Side-chain swaps in a minibinder against an Ilyobacter excinuclease ABC C subunit domain protein

Target sequence: MGKKVPYYIYILRCQDNSLYTGIARDWQKRYIEHLEGRGAKYTRSHKPIGIEGVWEAFGRAEACKVEYFVKSFRKNKKELFLIEDEMLVKEVFQRLQVEIKKEKIILSKI

Starting binder sequence: NEEHLFKLIDNEDFMDSVVFSAIDDAEDQMEELGETDLKAYVSENLESLQETAFHDMFVEAPGISAETLEKYSGEVKRRFNEYLADYFQ

Backbone model:
Amino acid sequence: MGKKVPYYIYILRCQDNSLYTGIARDWQKRYIEHLEGRGAKYTRSHKPIGIEGVWEAFGRAEACKVEYFVKSFRKNKKELFLIEDEMLVKEVFQRLQVEIKKEKIILSKI
Amino acid sequence: NEEHLFKLIDNEDFMDSVVFSAIDDAEDQMEELGETDLKAYVSENLESLQETAFHDMFVEAPGISAETLEKYSGEVKRRFNEYLADYFQ
């Protein structure tokens, strides 16, 4: 039985105003990787300009379910997840029976 | 089913997430073991890293059956390795 450790779901704003959804054990480190061009293929050609939201899940499998769920929506719905406090938390709980918590975005570097 | 599996392995965003998941595992293991060469560690532990990541990312999240994943494991591994090589580029 593996340990359940925090895992994060994050949404990036890219320079073309598109959104990228990903997961990471350490979202701050992963964000820097995206900024330095070592992230996903998408973010290498659509340079990120900011991180719009971060949510904590308790387990990688749980974070994966949430990522998969978020990626199934069009941009308009993803924008609502960013604007409406707790909407993603509520929908994920209702649809996936997974608990997540929205994180404060505190970047120690630029 | 297998149609769903093949859509997933053709999805660039999804496959990047699968690779990142395996890299996260590798880094956790390396920190515990005192290892410092990520590329070498991943290469030496590739099968076990794939097995764990595939379970979480294909079976647990989207619900691909373990039987379907095993039936096509060679293709899934081949696709994963393409994205892994790109990660280390």

The site on the target is rich in basic residues, including Arg25, Lys29, Arg30, Lys41, Arg44 and Arg60, while Ala40, Ala61, Cys64 and Tyr68 offer nonpolar surface. The 89-residue binder meets it mainly through helices 2 and 3. All structures and binding effects described here are computed, not measured. Each mutant is compared with its parent, the best design so far.

We begin with valine in place of Ala53, a helix 3 residue that only grazes target Arg60. As a result, predicted affinity is gained. Val53 rests against Arg60, so its extra methyl groups probably fill spare room. This mutant becomes the parent.

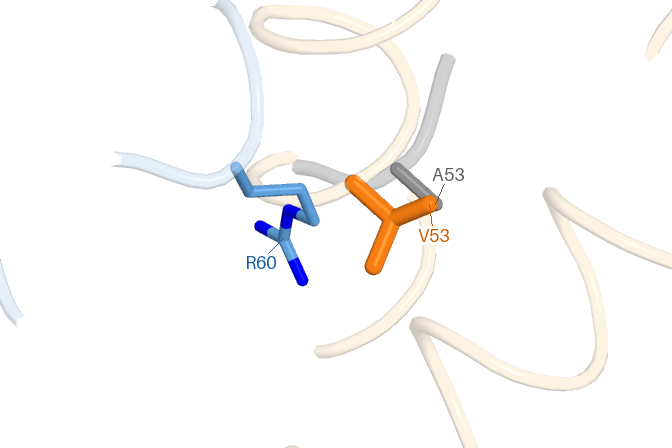
Valine (orange) in place of Ala53 (gray), with target Arg60 (blue). The close-ups each come from a single predicted structure, whose polar contacts are dashed; the text goes by what most predictions agree on, which may be fewer bonds.

Next comes valine in place of binder Ala61, which lies against target Cys64 and Lys65. Predicted affinity sinks below the parent's. Valine keeps both contacts and adds target Ala61, but its branched side chain may crowd a close fit. Alanine stays.

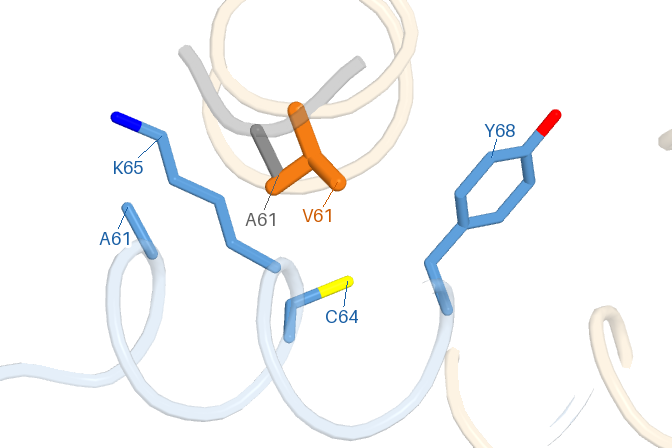
Valine in place of binder Ala61, with target Ala61, Cys64, Lys65 and Tyr68.

Now take methionine in place of Pro62, which has no stable target contact in this parent. The binder's modelled hold is stronger. Met62 reaches target Tyr68, and binder Phe14 meets target Cys64, although binder His4 loses its hydrogen bond to that tyrosine. A long, flexible, nonpolar chain plausibly suits the aromatic ring. The swap is kept.

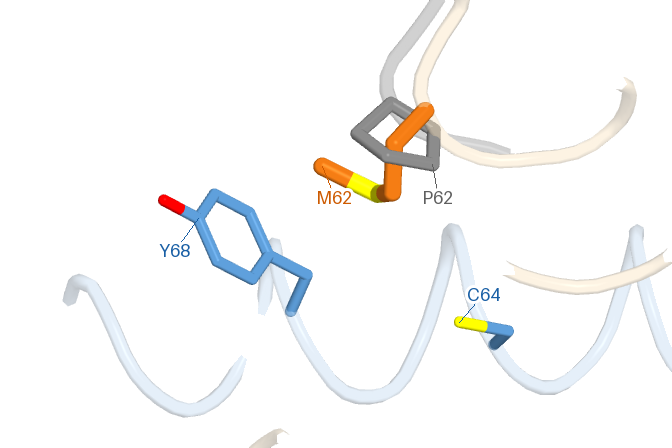
Methionine in place of Pro62, with target Cys64 and Tyr68.

The next mutant has tyrosine in place of Thr52, which brushes target Arg60, and threonine in place of Met62, the partner of target Tyr68. Binding is expected to weaken. Tyr52 finds target Met1, but Thr62 makes no lasting contact. Losing the methionine's packing may be the cost, though neither swap is tested alone. Both are dropped.

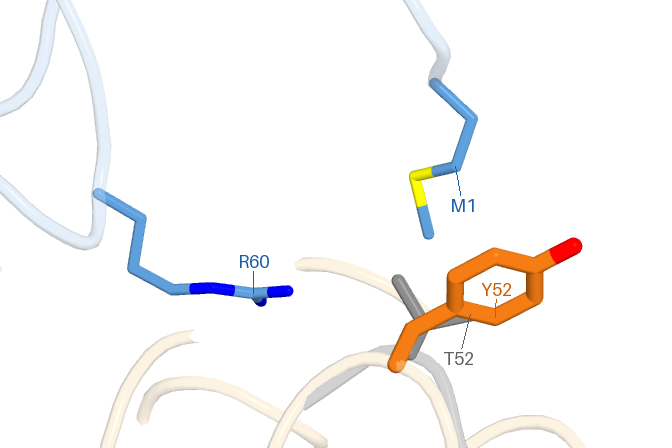
Tyrosine in place of Thr52, with target Met1 and Arg60.

Consider tryptophan in place of Asp13, which just reaches target Lys71, together with valine in place of Met62, which lies on target Tyr68. This mutant is predicted to bind about as tightly as the parent. Trp13 spreads over target Glu67, Tyr68 and Lys71, while Val62 loses touch, so a gain may offset a loss. The parent stands.

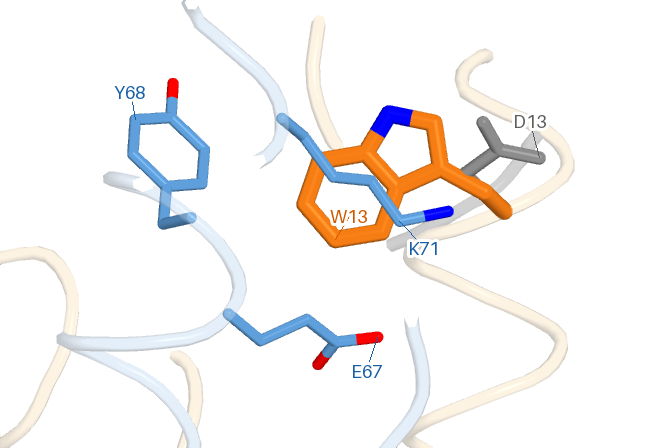
Tryptophan in place of Asp13, with target Glu67, Tyr68 and Lys71.

On helix 4, asparagine goes in place of Asp86, which touches target Lys41 and forms a salt bridge with target Arg44. Computed binding resembles the parent's. Asn86 has only a hydrogen bond from its backbone to Arg44, suggesting that the charge pair adds little. Aspartate stays.

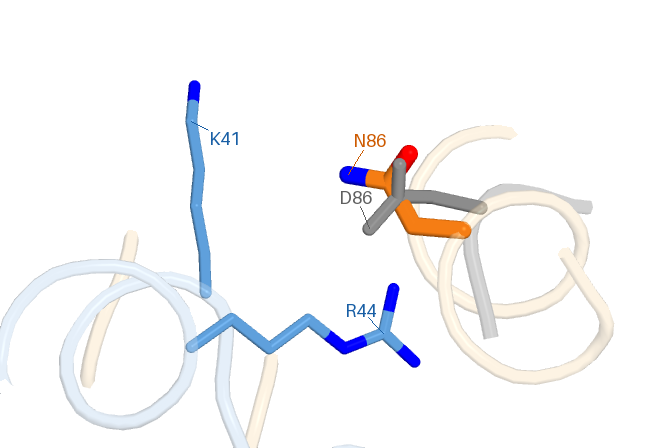
Asparagine in place of Asp86, with target Lys41 and Arg44.

On helix 2, glutamate goes in place of Asp16, which rests on target Ala40. The result is a gain in predicted affinity. Glu16 keeps that contact and hydrogen-bonds to the backbone of target Lys41, as aspartate does in the starting design but not in the parent. The extra methylene probably makes the reach easier. Glu16 is carried forward.

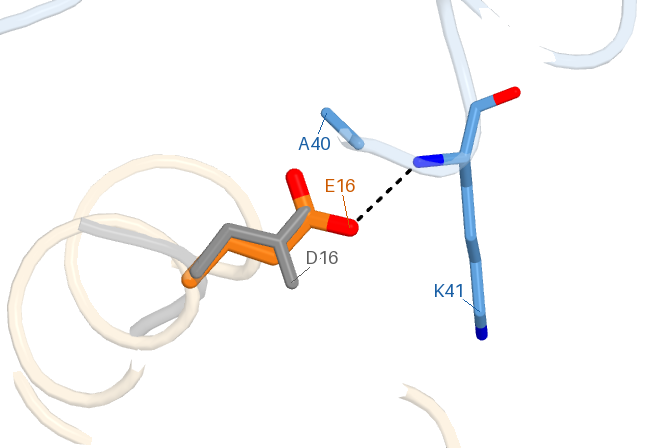
Glutamate in place of Asp16, with target Ala40 and Lys41.

Lysine in place of Glu27 reverses a charge that pairs with target Lys29 but sits near the like charge of target Glu33. Predicted affinity stays about level. Lys27 pairs with Glu33, apparently trading one salt bridge for another, and the parent is retained.

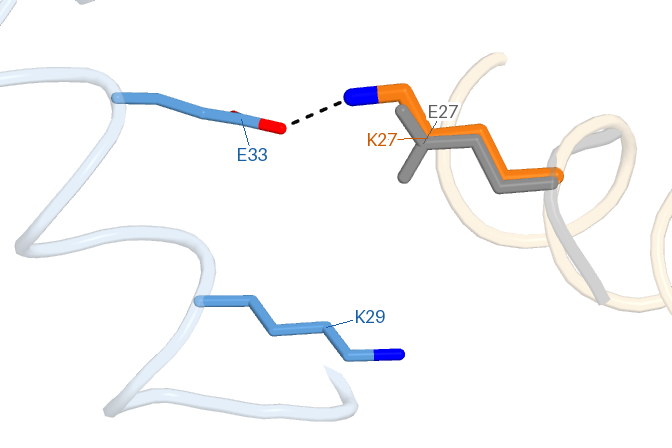
Lysine in place of Glu27, with target Lys29 and Glu33.

Two swaps now come together on helix 2: leucine in place of Phe20 and glycine in place of Asp24. Phe20 covers target Arg30, Gly39 and Ala40. Asp24 hydrogen-bonds to the target's Tyr7 and Arg25 backbone and forms a salt bridge with its Arg30. In this mutant, the modelled hold is stronger. Leu20 retains the Ala40 contact and a hydrogen bond from its own backbone to Arg30, while Gly24 hardly meets the target. Binder Tyr87 gains hydrogen bonds with target Arg38 and Arg44. The local losses do not explain the gain; perhaps smaller side chains let the binder settle differently. Both swaps are kept, and neither can be credited alone.

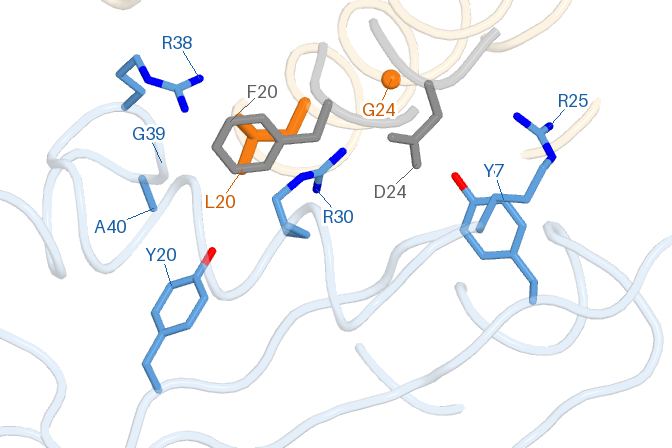
Leucine in place of Phe20 and glycine in place of Asp24, with target Tyr7, Arg25, Arg30, Gly39 and Ala40.

Next is phenylalanine in place of Glu31, which skims target Lys29. Binding is expected to persist essentially unchanged. The ring finds no regular partner, so this position likely lies outside the useful interface. Glutamate stays.

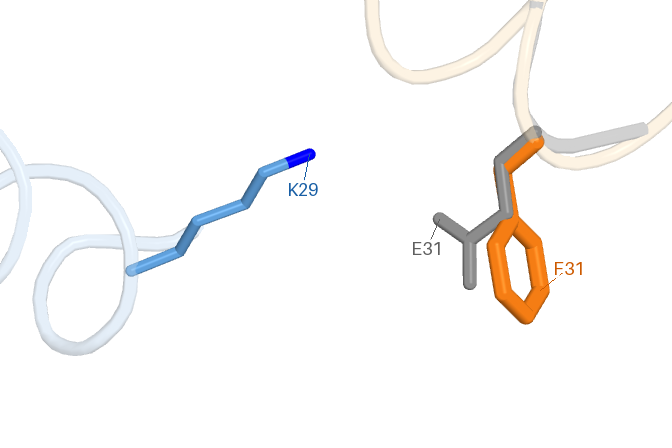
Phenylalanine in place of Glu31, with target Lys29.

Glutamate in place of Asp28 lengthens a side chain that forms a salt bridge with target Arg25. The mutant is predicted to bind about as tightly as the parent. The bridge survives, so either length seems to serve. Asp28 remains.

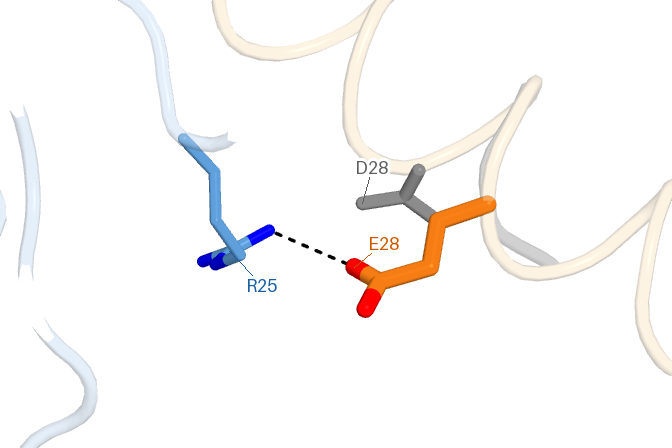
Glutamate in place of Asp28, with target Arg25.

Another mutant combines glutamine in place of Glu27, which lies against target Lys29 and near target Glu33, with tryptophan in place of Asp56, which both touches and charge-pairs with target Arg60. Computed binding trails the parent's by a wide margin. Gln27 contacts the target's Glu33 and Arg38 backbone, and Trp56 leans on target Arg60 and Ala61. The salt bridge at position 56 is gone, as are the contacts of binder Glu16, and both losses may contribute. Neither swap is kept.

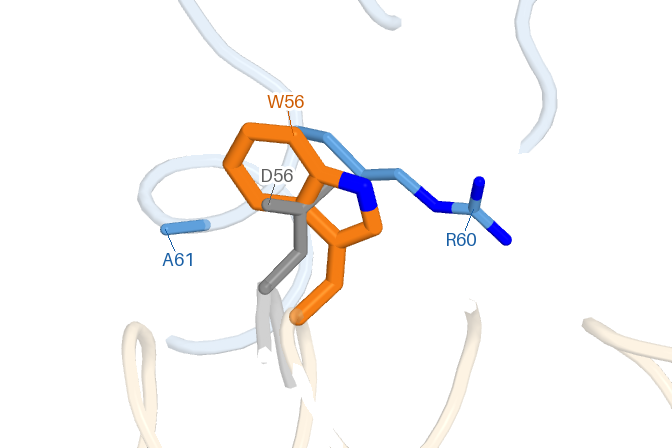
Tryptophan in place of Asp56 in the double mutant, with target Arg60 and Ala61.

Now tryptophan goes in place of binder Ala61, which in this parent sits against target Ala61 and Cys64. Much predicted affinity is lost. No reliable bound arrangement emerges, so there are no contacts to read, but the indole is probably too big to fit. The swap is discarded.

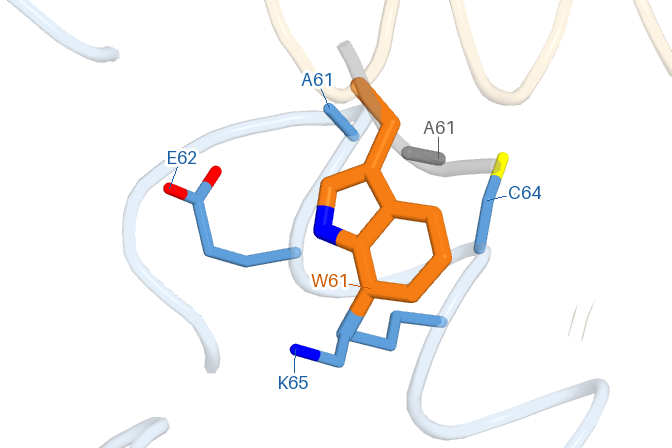
Tryptophan in place of binder Ala61, with target Ala61, Glu62, Cys64 and Lys65.

Tryptophan in place of Asp56, the salt-bridge partner of target Arg60, next appears alone. Predicted affinity falls below the parent's. Trp56 again lies on target Arg60 and Ala61, which apparently cannot repay the lost charge pair. The drop is smaller than in the double mutant, suggesting that Gln27 adds to the harm there. Asp56 stays.

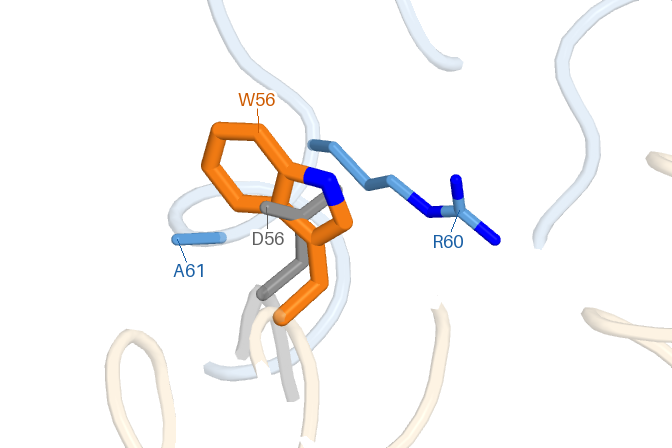
Tryptophan in place of Asp56 alone, with target Arg60 and Ala61.

Take arginine in place of Leu20, which touches target Ala40 and Arg30, with proline in place of Met62, which touches target Tyr68. The modelled hold is far weaker. Arg20 hydrogen-bonds to the backbone of target Arg38 but brings positive charge beside Arg30, and Pro62 lets go of Tyr68. Repulsion and lost packing may both count. The parent stands.

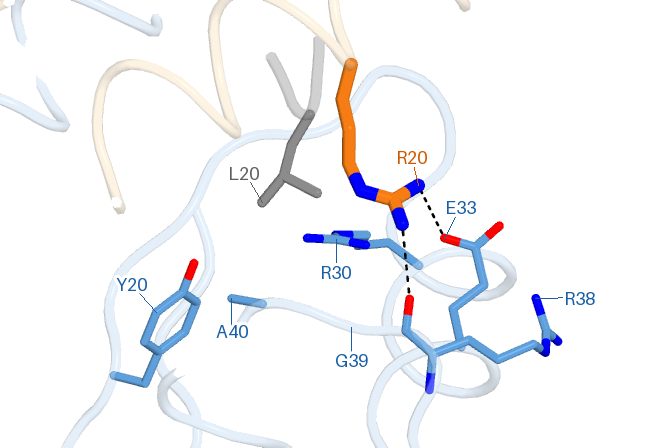
Arginine in place of Leu20, with target Arg30, Arg38 and Ala40.

The next pair is asparagine in place of Glu16, which holds the target's Ala40 and Lys41 backbone, and serine in place of Met62, beside target Tyr68. Binding is expected to weaken. Asn16 merely brushes Lys41, and Ser62 has no settled contact. Both side chains seem too short, though their shares cannot be separated. Neither is kept.

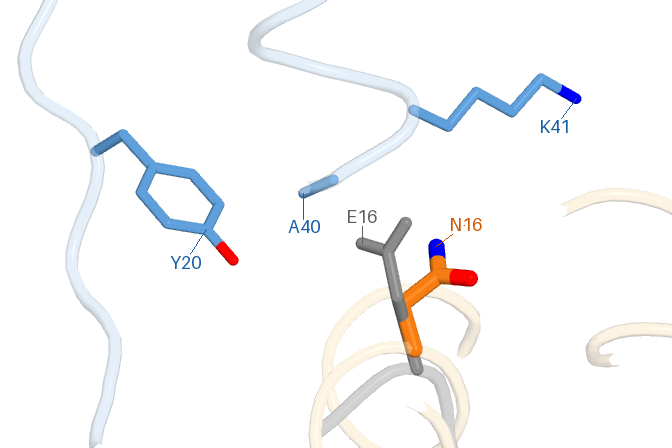
Asparagine in place of Glu16, with target Tyr20, Ala40 and Lys41.

Leucine in place of binder Ala61 changes the side chain facing target Ala61 and Cys64. This mutant is predicted to bind much less tightly. It cannot be placed on the target with confidence, and, as with valine and tryptophan, lack of room is the likely cause. Alanine remains.

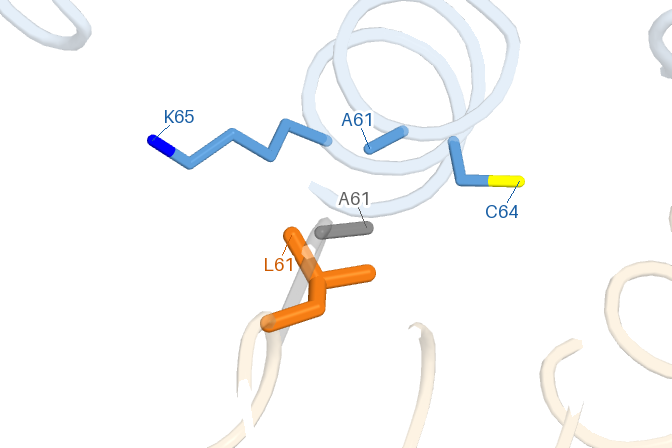
Leucine in place of binder Ala61, with target Ala61, Cys64 and Lys65.

Glutamine goes in place of Tyr87, whose side chain hydrogen-bonds to the backbone of target Arg38 and whose backbone bonds to target Arg44. Computed binding resembles the parent's. Gln87 bonds to the target backbone at Arg38 and Gly39, apparently an even exchange. Tyrosine stays.

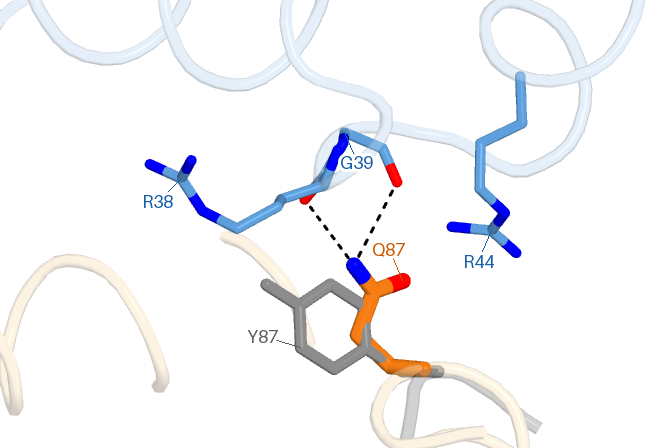
Glutamine in place of Tyr87, with target Arg38, Gly39 and Arg44.

The best design overall carries Glu16, Leu20, Gly24, Val53 and Met62. It is predicted to bind far better than the starting design, and its interface is modelled with confidence.

Final binder sequence: NEEHLFKLIDNEDFMESVVLSAIGDAEDQMEELGETDLKAYVSENLESLQETVFHDMFVEAMGISAETLEKYSGEVKRRFNEYLADYFQ

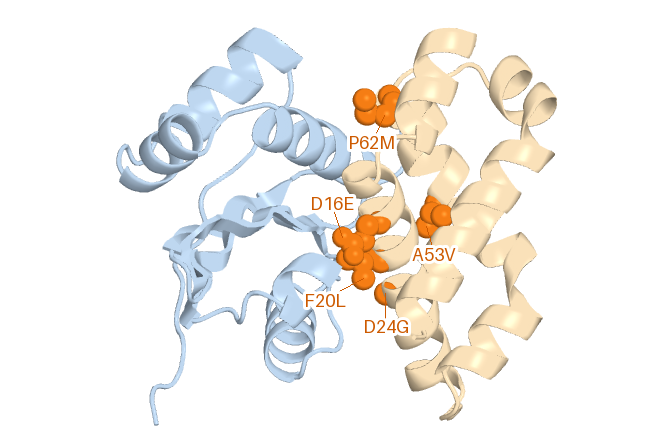
The final complex, with the target pale blue, the binder pale orange and the side chains that differ from the start as orange spheres.

On binder helix 3, the predictions favor valine at 53 and aspartate at 56 against target Arg60, a small alanine at 61 against target Ala61 and Cys64, and a long nonpolar methionine at 62 on target Tyr68. On helix 2, they favor glutamate at 16 to reach the backbone of target Lys41, and leucine at 20 together with glycine at 24. Binder positions 27, 28, 31, 86 and 87 tolerate the single swaps tried, so a salt bridge or hydrogen bond does not by itself make a residue essential. The predictions argue against enlarging binder Ala61 or trading the charge of Asp56 for aromatic bulk. Less directly, from paired swaps, they also discourage a short side chain at 16 or 62 and a positive charge at 20 beside target Arg30.